# Side-chain mutations in a minibinder against pheromone binding protein 3

## The starting design

The starting design is a helical minibinder of 90 residues, set against pheromone binding protein 3 from Dryophthorinae. Structures and outcomes alike are computed: each statement about binding is a prediction from a modelled interface, not a measurement.

Target sequence: MKNSLIGAFVLCTWLLDYVQLAPPPTFQLPSEEERNRIALKCIDEVMIEKNIIEEVLKTQVLPHDDQKYKKFLECSYRKQGFLSLDGSRMLYDNLFLFLSEFYEIEDLDALQHCKFIKSKDAGDLCFQNLSCILDALRTVETLNGEDENNVQ

Starting binder sequence: DKEFYEAMLIRADLLIEAIKKGGPEQLRFFIVALYFSIYPVLKVVEDEEDKKFLEELKKQVLAAKNNAEVEKYAQKLKKVVERKLKEEEQ

A model of the two together, with the target as the first chain:
């Protein structure tokens, strides 16, 4: 094996964190029914109170410093295909595909900085990622509202 | 930055290979993946002609009708990245 090929492979491994591989052809977004089933399964596995999850969905306010909620996110994101099986990284191509069902792709530019969030704990990684996404999406919704109000 | 363009070249090649092997049911995935591959390059390039080219490329990707069109646009991104990498090596 030539030294130039070995050097190129070593350099590429240092950059893999923000170069995300295309997912395998078999990945499919889970249906709403499947996402609900996953949520119920993760509530049961983590033994988190269901009302905590319901309150987050209603208010979009995340429970700070709640280890069970972080474990719920880890369980849910892994099963939905948004977190790698070993919990080490978010699968952003899959996550952006999911979000593109609800937002214009161009509006998701506001979320691109969330890709660089790192944490050694998988639950914390998911929590920080979700917090970043919610903050970014609130900004997108505010600017869209302002544009409507300014139309003469 | 040489390391950044090397990483983006690897991503472009992997995406092109995936598009060639993929079925039509994956069209939206390839559109999303390519769109968000353009963004980091656009943030880094300084030349106004490159910025205009990449902004237009984003619009073309969003309008792609089939995998062949997405592959064509991925090749255009790859060419920009290859040229920028050569410029960094000088």
């Amino acid at each position: 094996m030539k030294n130039s090929l070995i050097g190129a492979f070593v350099l590429c491994t240092w950059l893999l964190d923000y170069v995300q591989l295309a997912p395998p052809p078999t990945f499919q977004l889970p249906s709403e029914e499947e996402r609900n089933r996953i949520a119920l399964k993760c509530i049961d596995e983590v033994m988190i109170e269901k009302n905590i999850i319901e309150e987050v969905l209603k208010t979009q306010v995340l429970p700070h410093d709640d280890q069970k909620y972080k474990k719920f996110l880890e369980c849910s994101y892994r099963k939905q295909g948004f977190l790698s099986l070993d919990g080490s990284r978010m699968l952003y191509d899959n996550l952006f595909l999911f979000l593109s069902e609800f937002y214009e792709i161009e509006d998701l530019d506001a979320l691109q900085h969330c890709k660089f969030i790192k944490s050694k704990d998988a639950g914390d990684l998911c929590f920080q990622n979700l917090s970043c996404i919610l903050d970014a999406l609130r900004t997108v919704e505010t600017l869209n509202g302002e544009d409507e109000n300014n139309v003469q | 930055d040489k390391e950044f363009y090397e990483a983006m070249l690897i991503r472009a090649d992997l995406l092109i290979e995936a598009i060639k092997k993929g079925g039509p049911e994956q069209l939206r995935f390839f559109i999303v993946a390519l769109y968000f591959s353009i963004y980091p390059v656009l943030k880094v390039v300084e030349d106004e002609e490159d910025k205009k080219f990449l902004e237009e490329l984003k619009k073309q990707v969003l309008a792609a009708k089939n995998n062949a069109e997405v592959e064509k646009y991925a090749q255009k991104l790859k060419k920009v990245v290859e040229r920028k990498l050569k410029e960094e090596e000088q």

The binder's second helix supplies most of the interface. Its R28, F29, V32, Y35, F36 and Y39 lie along a helical stretch of the target from D93 to Q112, while Q26 reaches a target loop at P25. From the first helix, A7 rests on target L15 and R11 forms a salt bridge with target D93. From the third, K58 pairs with target D109, and L62 lies against target I105 and E106.

Each round mutates the incumbent, the best design so far, and is judged against it.

## Round 1: R28→K

R28, early in the binder's second helix, packs against target L97 and S100 and hydrogen-bonds to the serine, including its backbone. With lysine here, predicted affinity rises, and the variant becomes the incumbent.

K28 keeps those contacts and adds a salt bridge to target E101, while binder I10 comes to rest on target V19. The new charge pair may contribute, although arginine is also positive, so any advantage probably lies in placement.

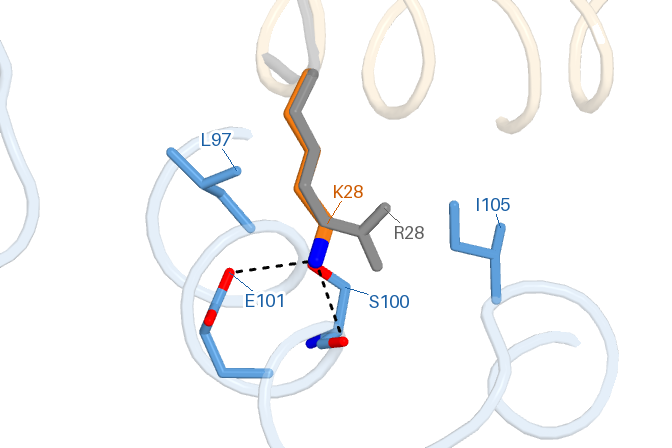
R28→K beside target L97, S100, E101 and I105, with the old side chain in gray, the new in orange and target residues in blue. Throughout, dashed lines are the polar contacts of just the one model drawn; the description keeps to bonds found in a majority of the models.

## Round 2: A33→V

A33, on the second helix, only grazes target D93. Valine leaves predicted affinity essentially unchanged, and the incumbent stays.

V33 packs against D93, and binder P40 gains contact with target Y18. There seems to be room for a small branched side chain, though filling it brings no evident benefit by itself.

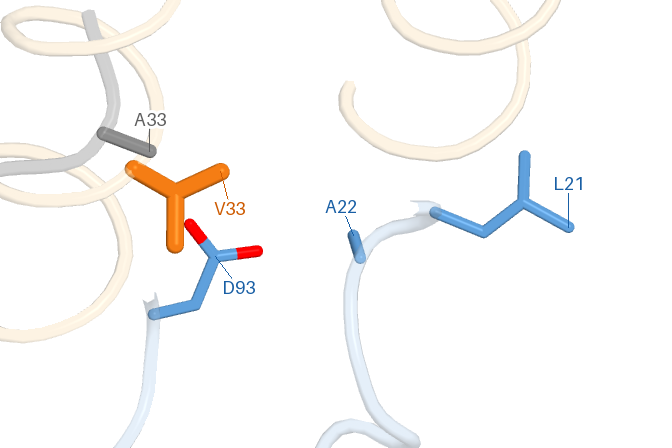
A33→V with target L21, A22 and D93.

## Round 3: R11→F

R11, on the binder's first helix, lies against target Y18 and pairs with target D93. Predicted affinity is lower with phenylalanine, which is not kept.

The ring packs on target Y18 and L21, but the salt bridge is gone, as is the contact between binder I10 and target V19. Nonpolar packing apparently cannot make up for leaving the aspartate without this positive partner.

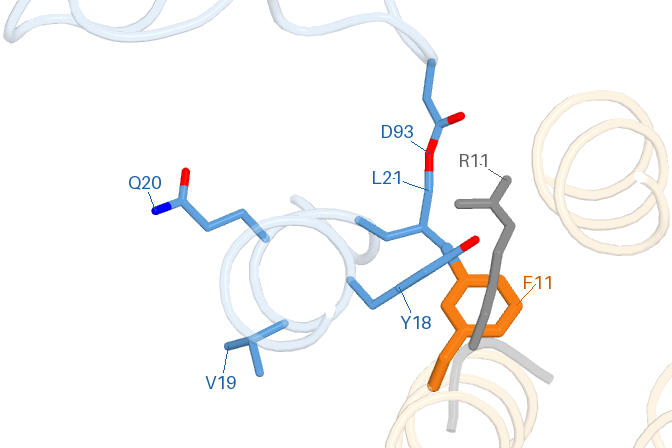
R11→F with target Y18, V19, Q20, L21 and D93.

## Round 4: V32→A

V32 sits midway along the second helix, against target F96 and I105. Shortening it to alanine makes predicted affinity fall sharply, and valine stays.

The variant has no reliable bound pose from which to read contacts. A plausible explanation is that valine's methyl groups fill a hydrophobic space at the centre of the interface that alanine cannot span.

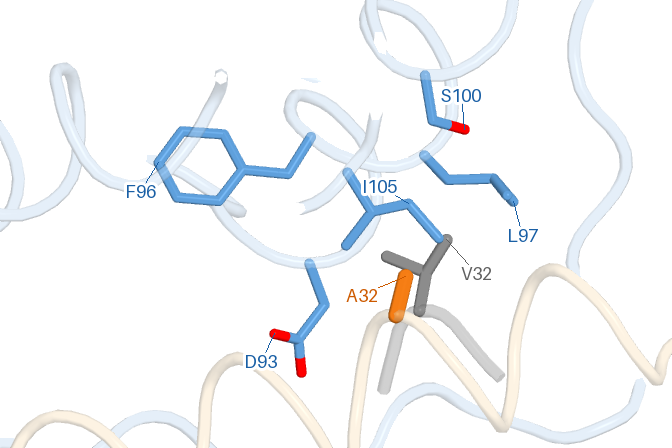
V32→A with target D93, F96, L97, S100 and I105.

## Round 5: Y39→F and L62→Q

Binder Y39 packs on target Q112, and L62, from the third helix, covers target I105 and E106. Together the mutations lower predicted affinity, and neither is retained.

F39 still meets Q112, whereas Q62 keeps E106 but loses I105. A polar amide may be a poor cover for isoleucine, but the missing tyrosine hydroxyl could also matter, and this pairing cannot separate the two.

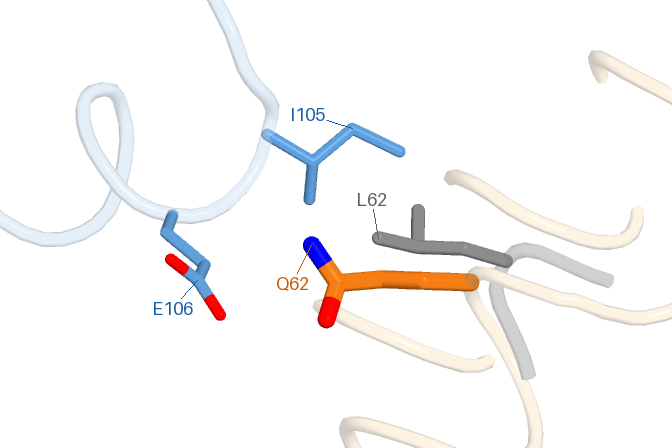
L62→Q with target I105 and E106.

## Round 6: F29→N and L62→F

Binder F29 rests on target D93 and L97, and L62 on target I105 and E106. Predicted affinity is far lower for this pair, so the incumbent stands.

The model cannot place the variant with confidence. Asparagine removes a broad nonpolar surface, and phenylalanine may crowd a site that accommodates leucine; either could be responsible.

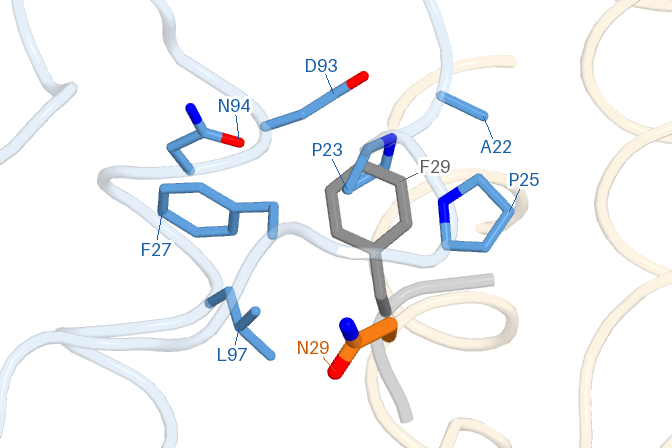
F29→N with target A22, P23, P25, F27, D93, N94 and L97.

## Round 7: F29→L and F36→M

Binder F29 again starts against target D93 and L97, while F36, two turns along the helix, nestles among target F96, I105, L108 and Q112. Replacing both brings a steep fall in predicted affinity, and the pair is dropped.

No dependable pose emerges. Since both replacements are hydrophobic, the size and flat shape of at least one ring seem to matter.

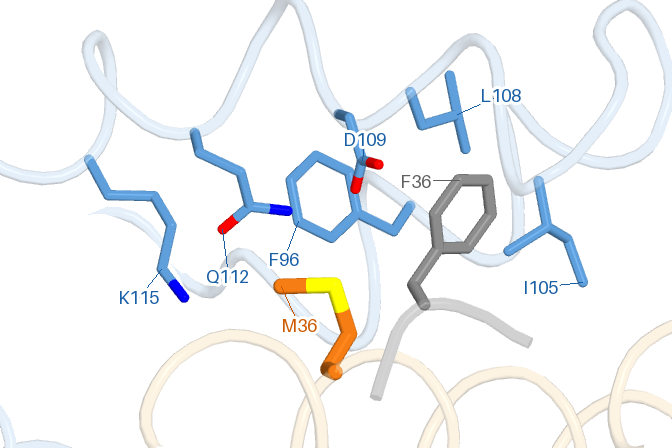
F36→M with target F96, I105, L108, D109, Q112 and K115.

## Round 8: F30→N and Y35→K

Binder F30 has no consistent contact with the target. Y35 packs along target I105, E106 and D109 and hydrogen-bonds to D109. Predicted affinity falls heavily, and the incumbent is unchanged.

The bound arrangement is too uncertain to interpret. Lysine might seem suited to these acidic neighbours, but it gives up the tyrosine's ring and hydroxyl. N30 could also disturb the binder's own helix, so the cause remains open.

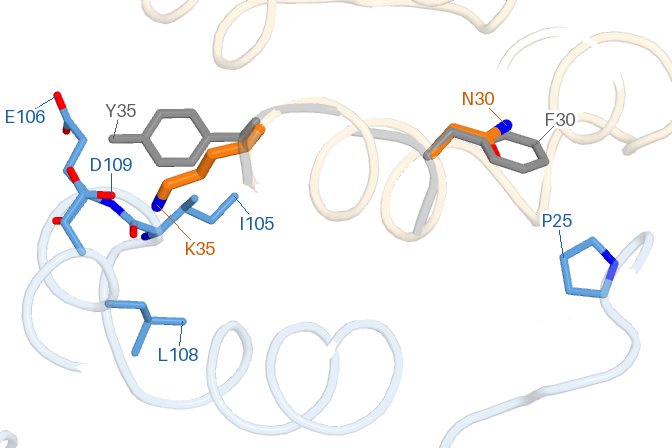
Y35→K and F30→N, laid onto the earlier design's pose, with target P25, I105, E106, L108 and D109.

## Round 9: A33→H

Binder A33, with its glancing contact to target D93, now becomes histidine. Predicted affinity is much lower, and alanine remains.

H33 packs on D93 and hydrogen-bonds to it, but binder F29 loses its contact with that residue and I10 loses target V19. As valine is tolerated here, the larger polar ring probably unsettles the surrounding packing by more than a hydrogen bond repays.

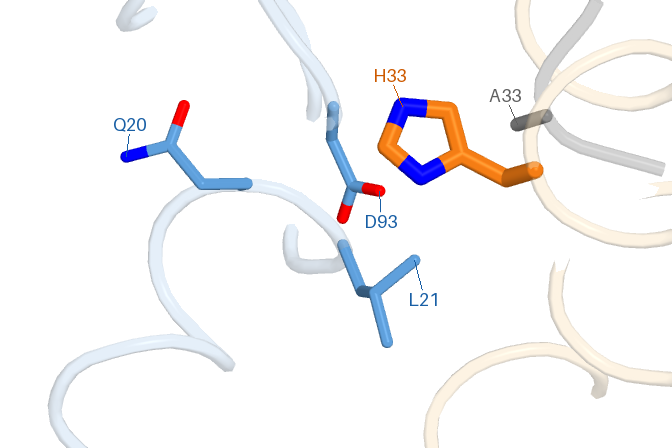
A33→H with target Q20, L21 and D93.

## Round 10: Y35→M

Binder Y35, which spans target I105, E106 and D109 and hydrogen-bonds to the last, is mutated on its own. Methionine lowers predicted affinity and is set aside.

M35 touches only I105. It can serve the nonpolar part of this site, but has no hydroxyl to offer D109, which likely accounts for some of the loss.

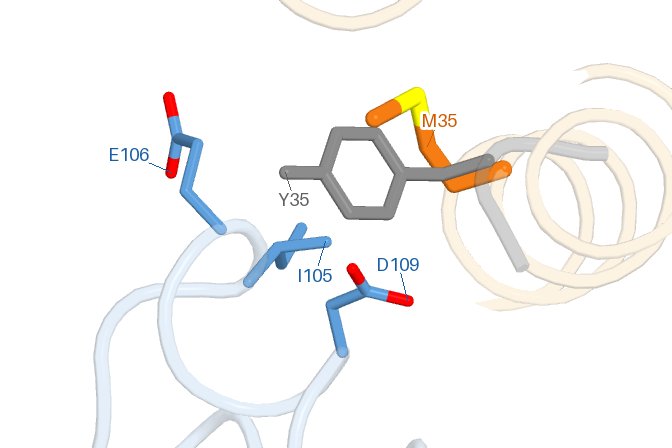
Y35→M with target I105, E106 and D109.

## Round 11: Q26→K

Q26, near the start of the binder's second helix, packs on target P25 and hydrogen-bonds to its backbone. Predicted affinity holds about level with lysine, so the incumbent is retained.

K26 preserves both interactions and also bonds to the backbone of target F27. That bond may be worth little because a flexible side chain at the interface edge competes with water.

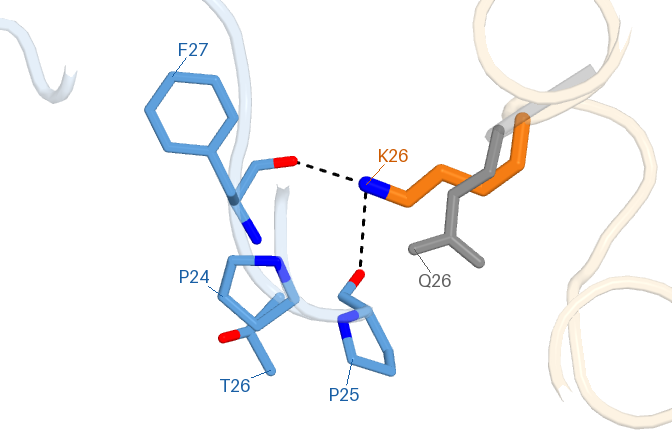
Q26→K with target P24, P25, T26 and F27.

## Round 12: Q26→N and A33→V

Binder Q26 engages target P25 through packing and a backbone hydrogen bond, and A33 just reaches target D93. With both replaced, predicted affinity rises markedly, giving a new incumbent that carries K28, N26 and V33.

N26 trades P25 for packing on target T26, and V33 meets target P23 as well as D93. Binder F29 gains target F27, although the salt bridge from binder K58 to target D109 disappears. The target loop may settle more snugly against the helix. V33 alone made little difference and N26 is untested alone, so the gain could come from asparagine or from the combination.

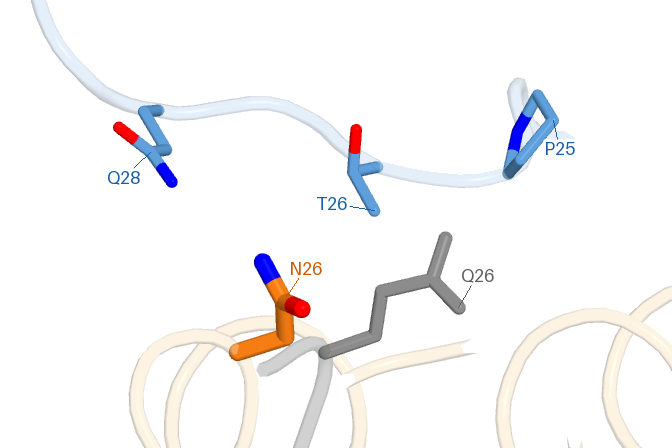
Q26→N with target P25, T26 and Q28.

## Round 13: P40→D

P40, toward the far end of the binder's second helix, packs on target W14 in the incumbent. Predicted affinity is higher with aspartate, and D40 is carried forward.

The carboxylate hydrogen-bonds to target Y18 and forms a salt bridge with target K115, interactions unavailable to proline. These probably outweigh the loss of a hydrogen bond from binder K28 to target S100 and of V33's contact with target P23.

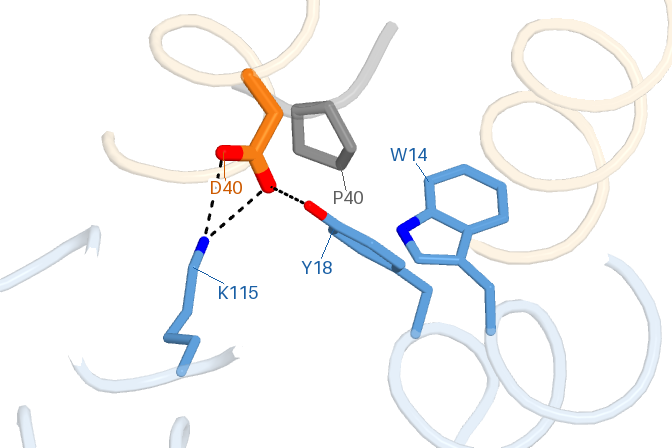
P40→D with target W14, Y18 and K115.

## Round 14: Y35→L and F36→Q

Binder Y35 lies on target I105, E106 and D109, bonding to the aspartate, and F36 packs among target F96, I105, L108 and Q112. Predicted affinity falls a long way, and both aromatics stay.

L35 scarcely reaches I105, and Q36 keeps only F96 while hydrogen-bonding to target D93. Binder L14, N26 and F29 also lose contacts with the target loop. Binder E3 gains target W14 and the K58 salt bridge returns, but these seem poor compensation for the lost packing. Neither mutation's share can be isolated.

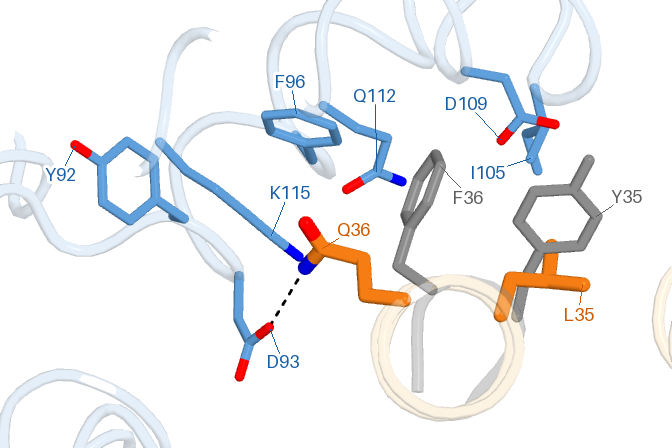
F36→Q and Y35→L with target Y92, D93, F96, I105, D109, Q112 and K115.

## Round 15: K28→R

Binder K28 packs on target L97 and S100, bonds to the S100 backbone and pairs with target E101. Restoring arginine makes no appreciable difference to predicted affinity, so lysine is kept.

R28 gives up the salt bridge but regains a hydrogen bond to S100. The trade appears even, suggesting that lysine's earlier advantage depends on the surrounding design.

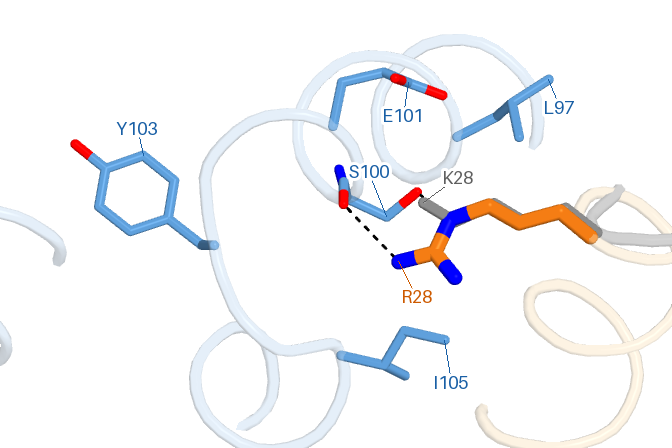
K28→R with target L97, S100, E101, Y103 and I105.

## Round 16: Y35→F

Binder Y35 still packs on target I105, E106 and D109 and hydrogen-bonds to D109. Removing just its hydroxyl leaves predicted affinity far lower, and tyrosine stays.

F35 retains I105 and E106 but loses D109 altogether. Gains elsewhere, from binder F4 to target Y18, K28 to S100 and F36 to D109, do not compensate. Together with the methionine result, this points to the hydroxyl's bond with D109 as an important anchor.

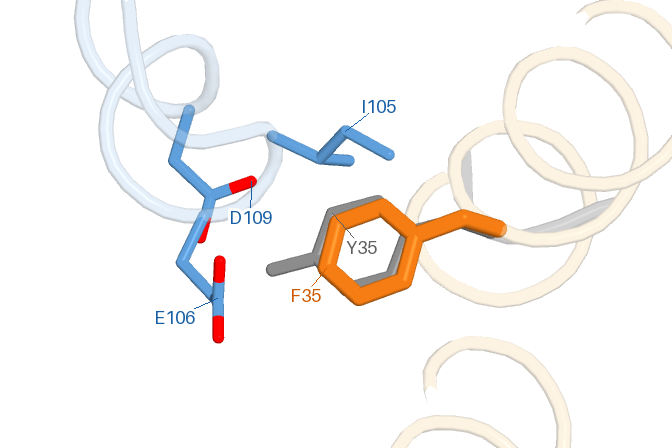
Y35→F with target I105, E106 and D109.

## The final design

The best design is that of round 13, carrying Q26→N, R28→K, A33→V and P40→D. Its predicted affinity is far higher than that of the start, and its interface is modelled with confidence.

Final binder sequence: DKEFYEAMLIRADLLIEAIKKGGPENLKFFIVVLYFSIYDVLKVVEDEEDKKFLEELKKQVLAAKNNAEVEKYAQKLKKVVERKLKEEEQ

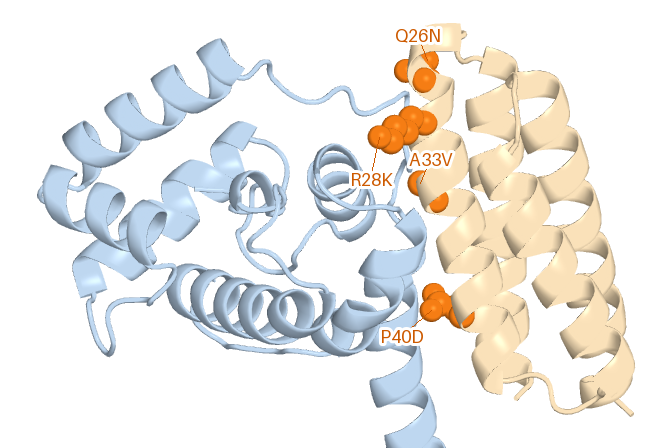
The final complex, with the target in pale blue, the binder in pale orange and side chains that differ from the start as orange spheres.

## What this target wants from a binder

The predictions favor a helix that lays well-fitted hydrophobic side chains over target F96, L97, I105 and L108. Binder V32 and Y35 have the most direct support, with valine filling the centre and tyrosine offering both a ring and a hydrogen bond to target D109. F29, F36 and L62 appear worth preserving, though they are only ever mutated in pairs.

Around this core, the predictions favor complementary charges: arginine at binder position 11 for target D93, lysine or arginine at 28 near target S100 and E101, and aspartate at 40 for target Y18 and K115. Beside the target loop, they favor N26 together with V33.

They weigh against shrinking V32, removing the Y35 hydroxyl, exchanging R11 for a nonpolar ring or placing histidine at 33. An added hydrogen bond is no guarantee of higher predicted affinity, particularly when neighbouring packing is lost with it.